A nanobody against a flavin reductase-like protein

The target is a protein from Pseudomonadota that contains a flavin reductase-like domain. The binder is a nanobody of 119 residues.

Target sequence: MNHSIDPRAMRIAFGRFATGVAVVTTLAPDRAPVGLTVNSFSSVSLDPPLVLWGLMQRSALLPVFLESPRFAVNVLAAEQQALSDRFASRADDRFAGVGWEPGGDGMPLLHDALARFECAVEHVFEAGDHLMFLGRVERFEHRDGDPLLFFSSRYAALRPAALAA

Starting nanobody: EVQLQESGGGLVQAGGSLRLSCAASGRTKFIISMGWFRQAPGKEREFVAEIKWASGRTYYADSVKGRFTISRDNAKNTVYLQMNSLKPEDTAVYYCAALNVSRGIKTYWGQGTQVTVSS

Computed backbone of the complex, before any changes:
């Protein structure tokens, strides 16, 4: 085992892989909406349609996501940085003032997301300091628009066409 | 791997009470829920009660509502079933079950404990 791995250097290296940004949502046992910002979303398979995301084991939301049979993934658009910040924050009521609508079985779907995937939990498994959630997509939708990106611990955007000219 | 050990079964007269316990050991870090099922001779195993581990929310089969109470002690990884107003039709082997994360979500079963309610 390599004991010389520097966690700060590893985090910097991980950040060289640019990602989109998503908010994963579900319902608590009392039907209150719950959500958090992630950059760990991946598509996995088309047949069956599967997606993947990870949650830190020490997250206060872990019990909520573990007890819920479903979740939604809300892929954020470039103009939705404020929404990303809100769902990454420590706020007790992250949904206060947030535009959302119920999907199937009341699943919270955020307004104006680039894509929304409504999923049934297919598997959950341990992966180091995270639990990974594999979801089977039951329903989805998408729209045109630019993505919110994350790179080197900072938000990023696609380069405007005017700059290329 | 999760191991489940039931205790508290036995013979009791109709109208009496019993309390079942089930202790979970092994890889118990991510228990989602624990509960009880029962199987009478010649019948299929049926759901009795479930408690969600973190939230404590409980669910009961209609046949036991008002008579049975499920509870848990998270620190001891133990679930309890308080069975009151027992009837002869409650006679069955009672199985503890745990829904847990390991290499995936899996249900683990105990070996069962006999409950016999005499009329």
């Amino acid at each position: 085992m390599n004991h010389s791995i520097d966690p700060r250097a590893m985090r910097i290296a991980f950040g060289r892989f640019a990602t989109g940004v998503a908010v994963v949502t579900t319902l608590a046992p009392d039907r209150a909406p719950v959500g958090l910002t992630v950059n760990s979303f991946s598509s996995v398979s088309l047949d069956p349609p599967l997606v993947l995301w990870g949650l830190m084991q020490r997250s206060a939301l872990l019990p909520v996501f573990l007890e819920s049979p479903r979740f939604a993934v809300n892929v954020l658009a470039a103009e939705q940085q404020a929404l990303s910040d809100r769902f990454a924050s420590r706020a007790d009521d992250r949904f206060a003032g947030v535009g959302w609508e119920p999907g199937g079985d009341g699943m919270p779907l955020l307004h104006d997301a680039l894509a929304r995937f409504e999923c049934a939990v297919e598997h959950v498994f341990e992966a180091g300091d995270h639990l990974m959630f594999l979801g089977r997509v039951e329903r989805f939708e998408h729209r045109d628009g630019d993505p919110l990106l994350f790179f080197s611990s900072r938000y990023a955007a696609l380069r405007p066409a005017a700059l290329a000219a | 791997e999760v191991q489940l050990q039931e205790s508290g079964g036995g013979l009791v007269q109709a109208g009496g009470s019993l309390r079942l316990s089930c202790a979970a050991s092994g890889r118990t870090k991510f228990i989602i829920s624990m509960g009880w099922f029962r199987q009478a001779p010649g019948k299929e195993r049926e759901f009795v009660a479930e408690i969600k581990w973190a939230s404590g929310r409980t669910y009961y089969a209609d046949s036991v509502k008002g008579r049975f109470t499920i509870s848990r002690d998270n620190a001891k990884n133990t679930v309890y079933l308080q069975m009151n107003s027992l009837k002869p039709e409650d006679t069955a082997v009672y199985y503890c079950a745990a829904l847990n994360v390991s290499r995936g979500i899996k249900t683990y079963w105990g070996q069962g404990t006999q409950v016999t309610v005499s009329s």

The site on the target combines a helical patch (Leu62, Pro63, Leu66, Glu67), a strand surface (Val124, Phe125, Glu126, Leu131) and the loop residues Pro29 and Gln57. Numbering is sequential along each chain and follows no antibody scheme. However plausible, all structures and binding effects described here are computed predictions, not measurements.

At the start, all three of the nanobody's binding loops engage. In CDR1, Arg27 forms a salt bridge with target Glu126, Lys29 hydrogen-bonds to Gln57, Phe30 lies among Gln57, Leu62, Glu126 and Leu131, and Ile32 rests on Leu66. In CDR2, Lys52, Ala54 and Ser55 gather around target Glu67, while Arg57 reaches Pro29. In CDR3, Val101 and Ile105 cover target Val124. Each mutant is made from the best design so far, called the incumbent, and compared with it.

In the model, Ile32→Val/Val101→Glu appears to leave the nanobody far worse at binding the target. Ile32 normally meets target Leu66, and Val101 meets Val124 and Phe125, but the mutant cannot be placed reliably. Shortening one hydrophobic contact and putting a charge into another could both be costly, and their effects cannot be separated. The starting design remains the incumbent.

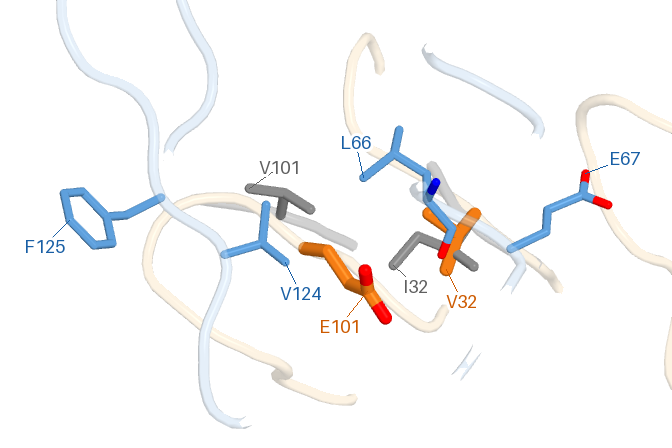
Ile32→Val/Val101→Glu laid onto the earlier pose, with old side chains in gray, new ones in orange, and target Leu66, Glu67, Val124 and Phe125 in blue. Here and below, any dashes link polar atoms that lie close in one sampled model; a bond that most other predictions lack is treated as absent in the text.

The model estimates that Arg57→Phe boosts binding. In CDR2, the arginine donates a hydrogen bond to the backbone of target Pro29, whereas the phenylalanine lies against Pro29 and Asp30. Aromatic rings pair well with proline, so this loop probably gains more from a flat surface than from a flexible, charged donor. The mutant becomes the incumbent.

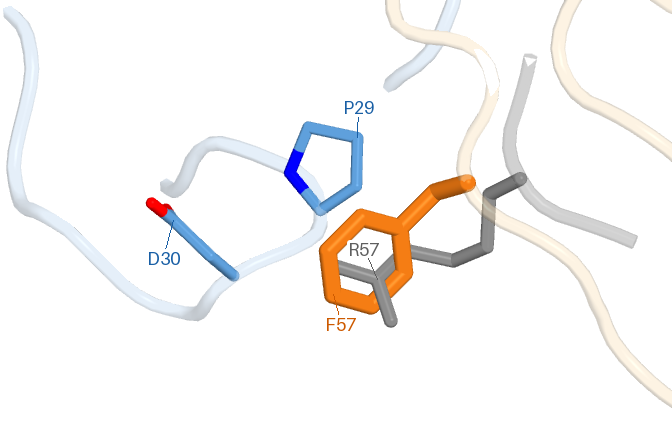
Arg57→Phe beside target Pro29 and Asp30.

Set against the incumbent, Ala54→Tyr/Ser102→Asp is predicted to outperform it. Ala54 touches target Pro63 and bonds through its backbone to Glu67. Tyrosine keeps these interactions and spreads onto Leu66 and Glu67, while position 102 in CDR3 makes no lasting contact before or after. Fuller coverage of the helix is the likelier explanation, although the pairing leaves the credit uncertain. Both mutations are carried forward.

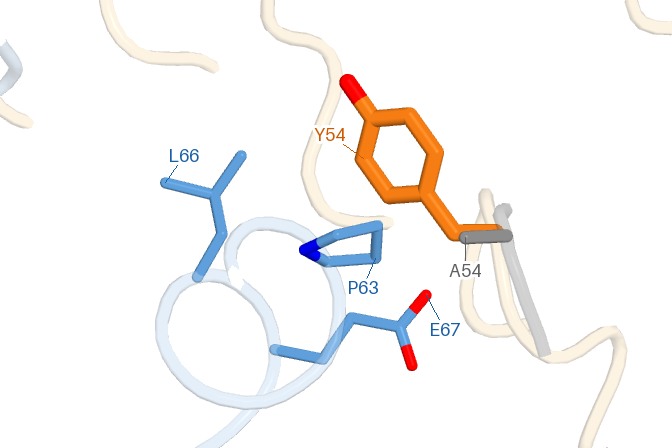
Ala54→Tyr with target Pro63, Leu66 and Glu67.

In simulations of the complex, Phe57→Ala/Arg103→Glu is computed to bind far less favorably than the incumbent. No dependable arrangement emerges for the mutant. Alanine removes the ring that covers target Pro29 and Asp30. Arg103 in CDR3 has no steady partner, but reversing its charge may also be unwelcome at a site with acidic residues. Neither mutation is kept.

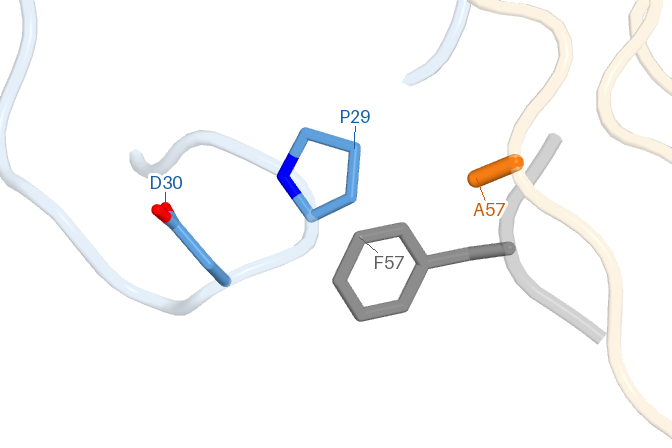
Phe57→Ala with target Pro29 and Asp30.

Relative to the incumbent, Tyr54→Gln/Phe57→Leu makes a much poorer predicted binder. Gln54 retains target Pro63 and the backbone bond to Glu67 but gives up the packing against Leu66 and Glu67. Leu57 only grazes Pro29 and leaves Asp30, and the nanobody's Phe30 parts from target Glu126. Thinner contact across CDR2 plausibly accounts for the loss, and the incumbent stands.

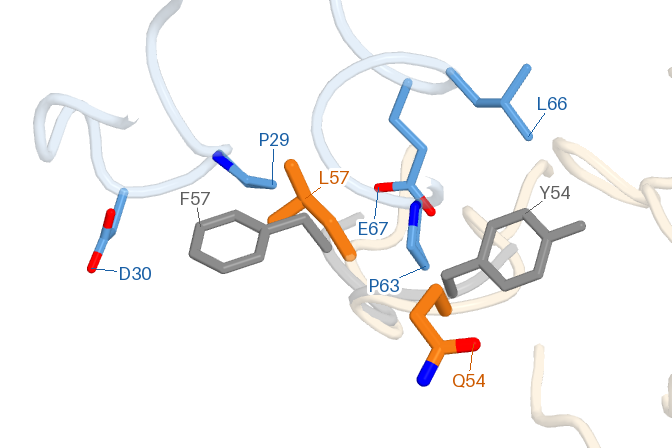
Tyr54→Gln/Phe57→Leu with target Pro29, Asp30, Pro63, Leu66 and Glu67.

As modelled, Tyr54→Lys/Arg103→Lys appears to leave the nanobody far worse at binding. The mutant has no trustworthy pose, so its contacts are unknown. The exchange at 103 preserves the charge of a residue with no steady contact. Suspicion therefore falls on 54, where a flexible, charged chain replaces a ring lying over target Pro63, Leu66 and Glu67, though that mutation is not isolated. The pair is discarded.

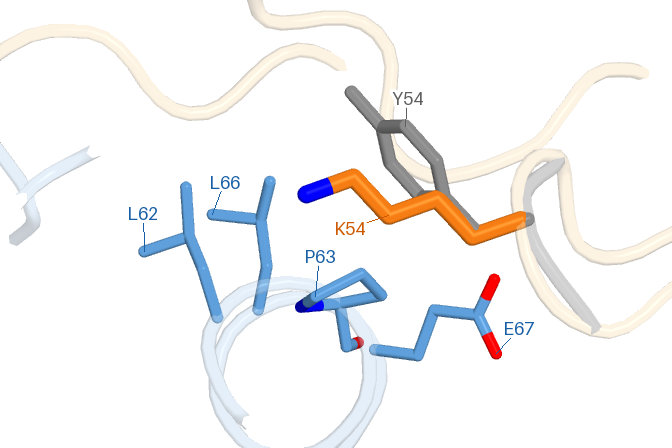
Tyr54→Lys laid onto the earlier pose, with target Leu62, Pro63, Leu66 and Glu67.

By the model's estimate, Ile32→Thr/Ile105→Met diminishes binding. Thr32 still touches target Leu66 and adds Glu67, while Met105 leaves Val124 for Pro69. Elsewhere, the nanobody's Gly104 gains a backbone bond with target Glu122, Lys29 meets Glu126, and Phe30 loses Gln57. These scattered changes suggest a shifted fit whose new contacts do not repay the old ones. The incumbent is retained.

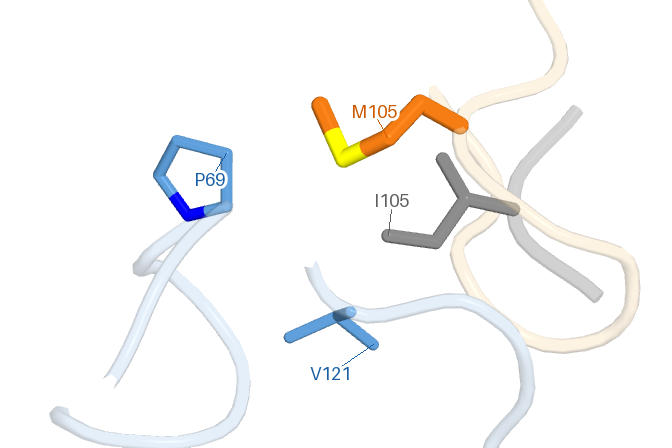
Ile105→Met with target Pro69 and Val121, the old binder laid onto the new pose.

Against the incumbent, Ser55→Asn is predicted to underperform by a wide margin. Ser55 in CDR2 hydrogen-bonds to target Glu67 through both backbone and hydroxyl, whereas the mutant finds no convincing placement. Asparagine can also donate hydrogen bonds, but its larger amide probably cannot reproduce the geometry of the short hydroxyl. Serine stays.

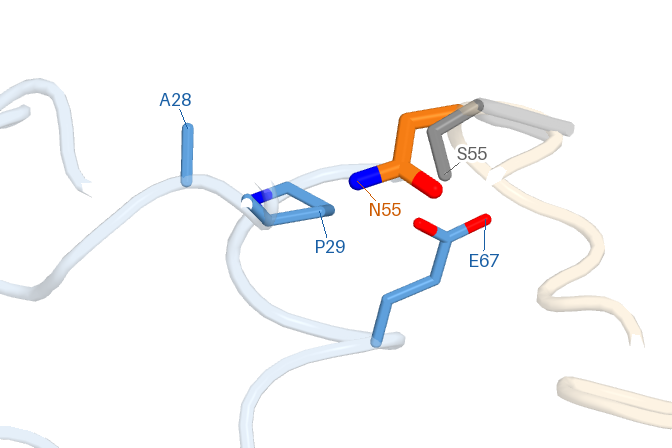
Ser55→Asn laid onto the earlier pose, with target Ala28, Pro29 and Glu67.

In simulations of the complex, Asn100→Leu/Gly104→Tyr is predicted to bind more favorably than the incumbent. Gly104 only brushes target His123 and Val124, while tyrosine settles against His123 and Phe125. The nanobody's neighboring Arg103 now uses its backbone to hydrogen-bond with target Glu126, including that residue's main chain. Position 100 has no steady contact in either form. The ring may seat CDR3 along the strand, and leucine could help by shaping the loop. Both mutations enter the new incumbent.

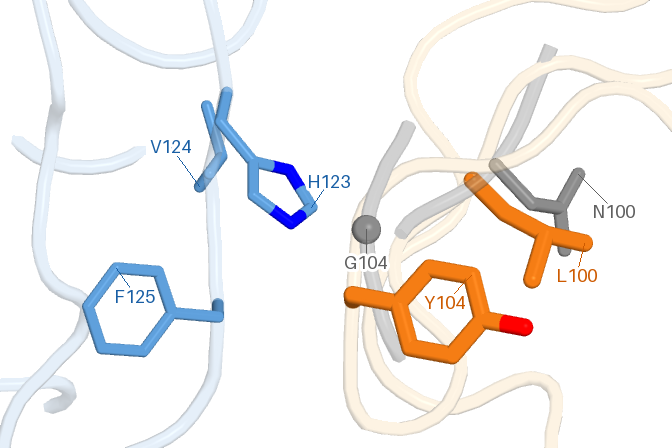
Asn100→Leu/Gly104→Tyr with target His123, Val124 and Phe125.

Compared with this incumbent, Tyr54→Val/Ile105→Arg makes a roughly equivalent binder in the prediction. Val54 keeps target Pro63 and the backbone bond to Glu67 but loses the wider helix packing. Ile105 by now touches target His123 and Val124 and pairs with the Val124 backbone. Arginine preserves the Val124 interactions and trades His123 for Val121, while the nanobody's Arg103 loses part of its bonding to Glu126. A gain at 105 might offset a loss at 54, but the contacts do not settle this. Neither mutation is adopted.

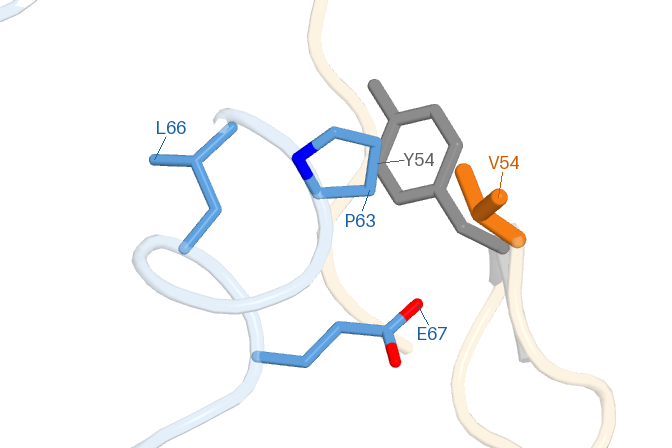
Tyr54→Val with target Pro63, Leu66 and Glu67.

In the model, Tyr54→Leu appears to leave the nanobody worse at binding. Leucine holds target Pro63 and the backbone bond to Glu67, yet no longer lies against Leu66 and Glu67. Because the mutation stands alone, it suggests that hydrophobicity is not enough here and that the reach of the tyrosine contributes. Tyr54 is retained.

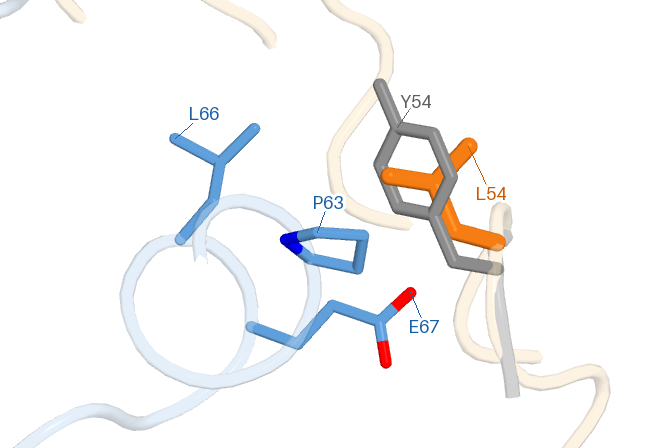
Tyr54→Leu with target Pro63, Leu66 and Glu67.

The model estimates that Ser55→Ala diminishes binding. Alanine still touches target Pro29 and bonds through its backbone to Glu67, but the hydroxyl's hydrogen bond is gone. The nanobody's Lys52 also loses its bond to the Glu67 backbone, and Tyr54 leaves Leu66. Taken with the asparagine result, this implies that a small, well-placed hydroxyl helps organize CDR2. The incumbent is unchanged.

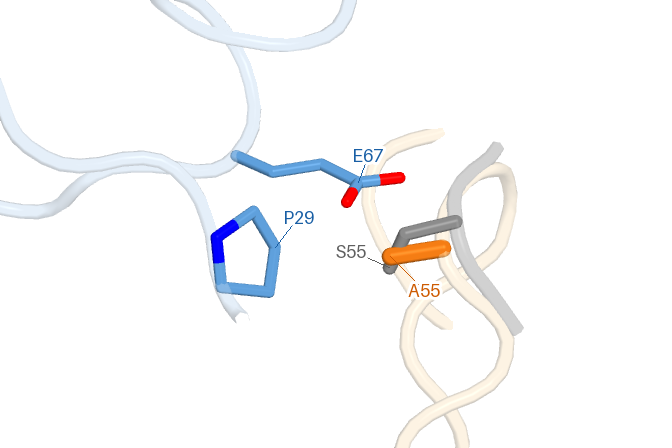
Ser55→Ala with target Pro29 and Glu67.

Set beside the incumbent, Arg103→Gln is predicted to roughly match it. Glutamine maintains the main-chain pairing with target Glu126, although the backbone's further bond to that residue lapses. Since position 103 engages through its backbone, another long polar side chain can apparently serve. With no clear gain, arginine stays.

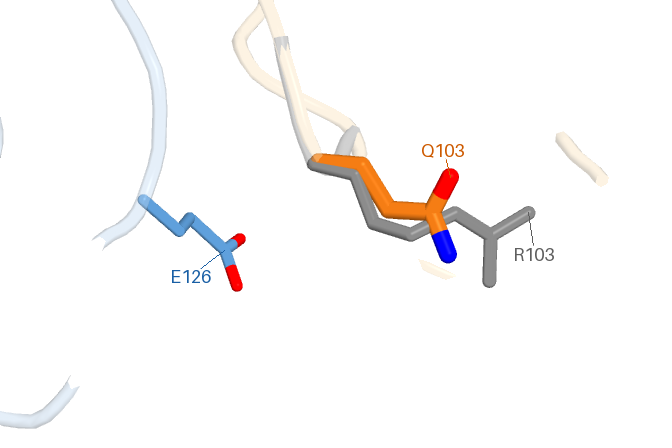
Arg103→Gln with target Glu126.

In simulations, Ile105→Tyr is computed to bind about as favorably as the incumbent. Tyrosine extends the contact from target His123 and Val124 to Val121 and Glu122, but forfeits the backbone pairing with Val124. The nanobody's Arg103 likewise loses its main-chain pairing with Glu126, Phe30 leaves Leu62, and Lys29 replaces Arg27 in the salt bridge to Glu126. Added surface seems to balance lost hydrogen bonds, and the mutation is not taken up.

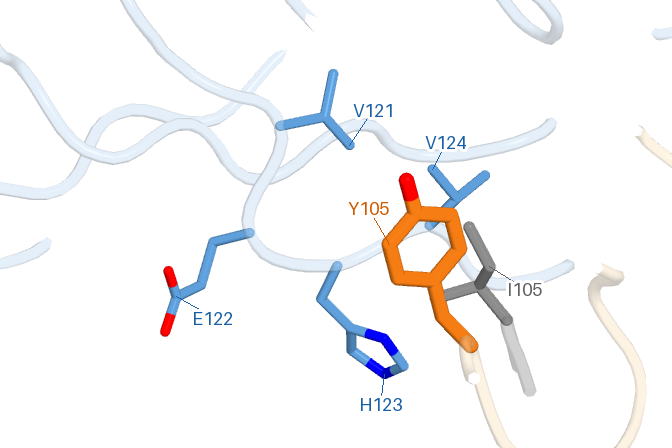
Ile105→Tyr with target Val121, Glu122, His123 and Val124.

Relative to the incumbent, Ile32→Ala/Tyr59→Trp makes a much poorer computed binder. Ala32 scarcely reaches target Leu66 and Glu67, and position 59 in CDR2 only skims Pro29 with either ring. The nanobody's Lys29 and Phe30 both release Gln57, Lys29 takes over the Glu126 salt bridge from Arg27, Phe30 meets Leu66, and Lys52 meets Pro29. CDR1 may be rearranging around the space left by isoleucine, though a cost from tryptophan cannot be excluded. Both mutations are dropped.

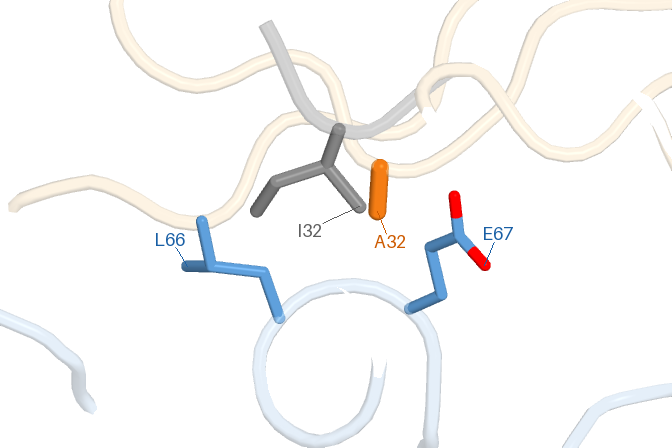
Ile32→Ala with target Leu66 and Glu67.

As modelled, Tyr104→Phe appears to leave the nanobody no better or worse at binding. The ring stays on target Phe125 but loses His123, while the nanobody's Phe30 gains Leu66. The hydroxyl thus seems dispensable, with the aromatic contact the more likely source of this position's value. The incumbent keeps tyrosine.

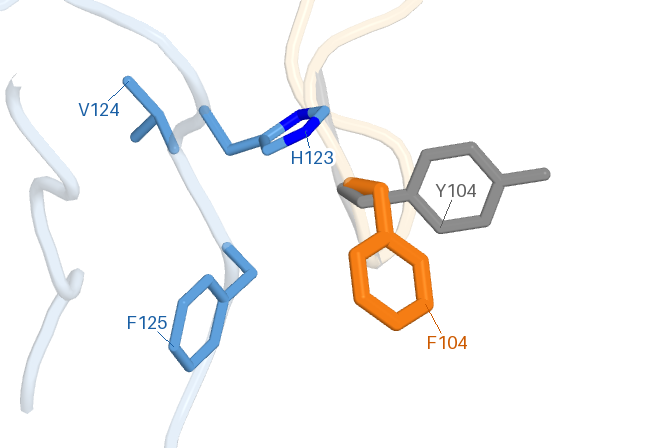
Tyr104→Phe with target His123, Val124 and Phe125.

By the model's estimate, Ile32→Leu sharply diminishes binding. Both isomers touch target Leu66, but in the mutant the nanobody's Lys52 loses its packing against Glu67 and its bond to that residue's backbone. Moving the side-chain branch may disturb the adjacent CDR2, although the contacts only partly explain so large an effect. Isoleucine stays.

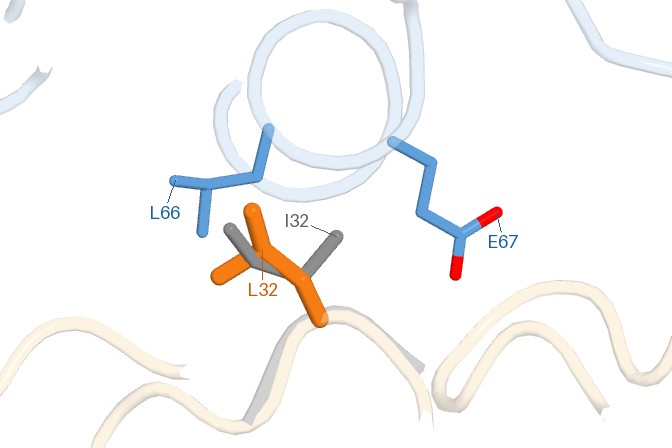
Ile32→Leu with target Leu66 and Glu67.

The best design overall carries Ala54→Tyr/Arg57→Phe/Asn100→Leu/Ser102→Asp/Gly104→Tyr. It is predicted to bind far better than the starting nanobody, and its interface is modelled with confidence.

Final nanobody: EVQLQESGGGLVQAGGSLRLSCAASGRTKFIISMGWFRQAPGKEREFVAEIKWYSGFTYYADSVKGRFTISRDNAKNTVYLQMNSLKPEDTAVYYCAALLVDRYIKTYWGQGTQVTVSS

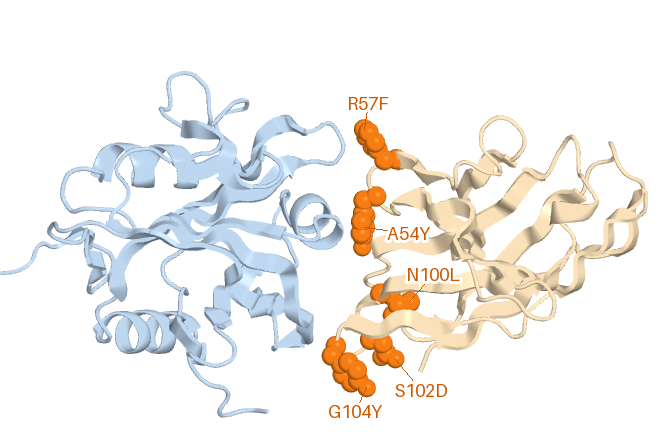
The whole final complex, with the target in pale blue, the nanobody in pale orange, and side chains that differ from the start as orange spheres.

The predictions favor a binder that lays aromatic rings on this target's exposed surfaces: Phe57 on the Pro29 loop, Tyr54 across the helix at Pro63, Leu66 and Glu67, and tyrosine or phenylalanine at 104 against Phe125. They also favor closely fitted residues near the helix, namely Ile32 on target Leu66 and the hydroxyl of Ser55 on Glu67, supported by Lys52. The nanobody's Arg27, Lys29 and Phe30 add a salt bridge, hydrogen bonding and packing, but are not themselves varied. Along the target strand, positions 103 and 105 supply backbone hydrogen bonds and tolerate some side-chain variety, while Val101 provides a hydrophobic contact.

The predictions disfavor replacing Ile32, even with its isomer, enlarging Ser55 or removing its hydroxyl, and exchanging Tyr54 for leucine. On the weaker evidence of paired mutations, they also argue against glutamine or lysine at 54, loss of the ring at 57, methionine at 105, and glutamate at 101 or 103.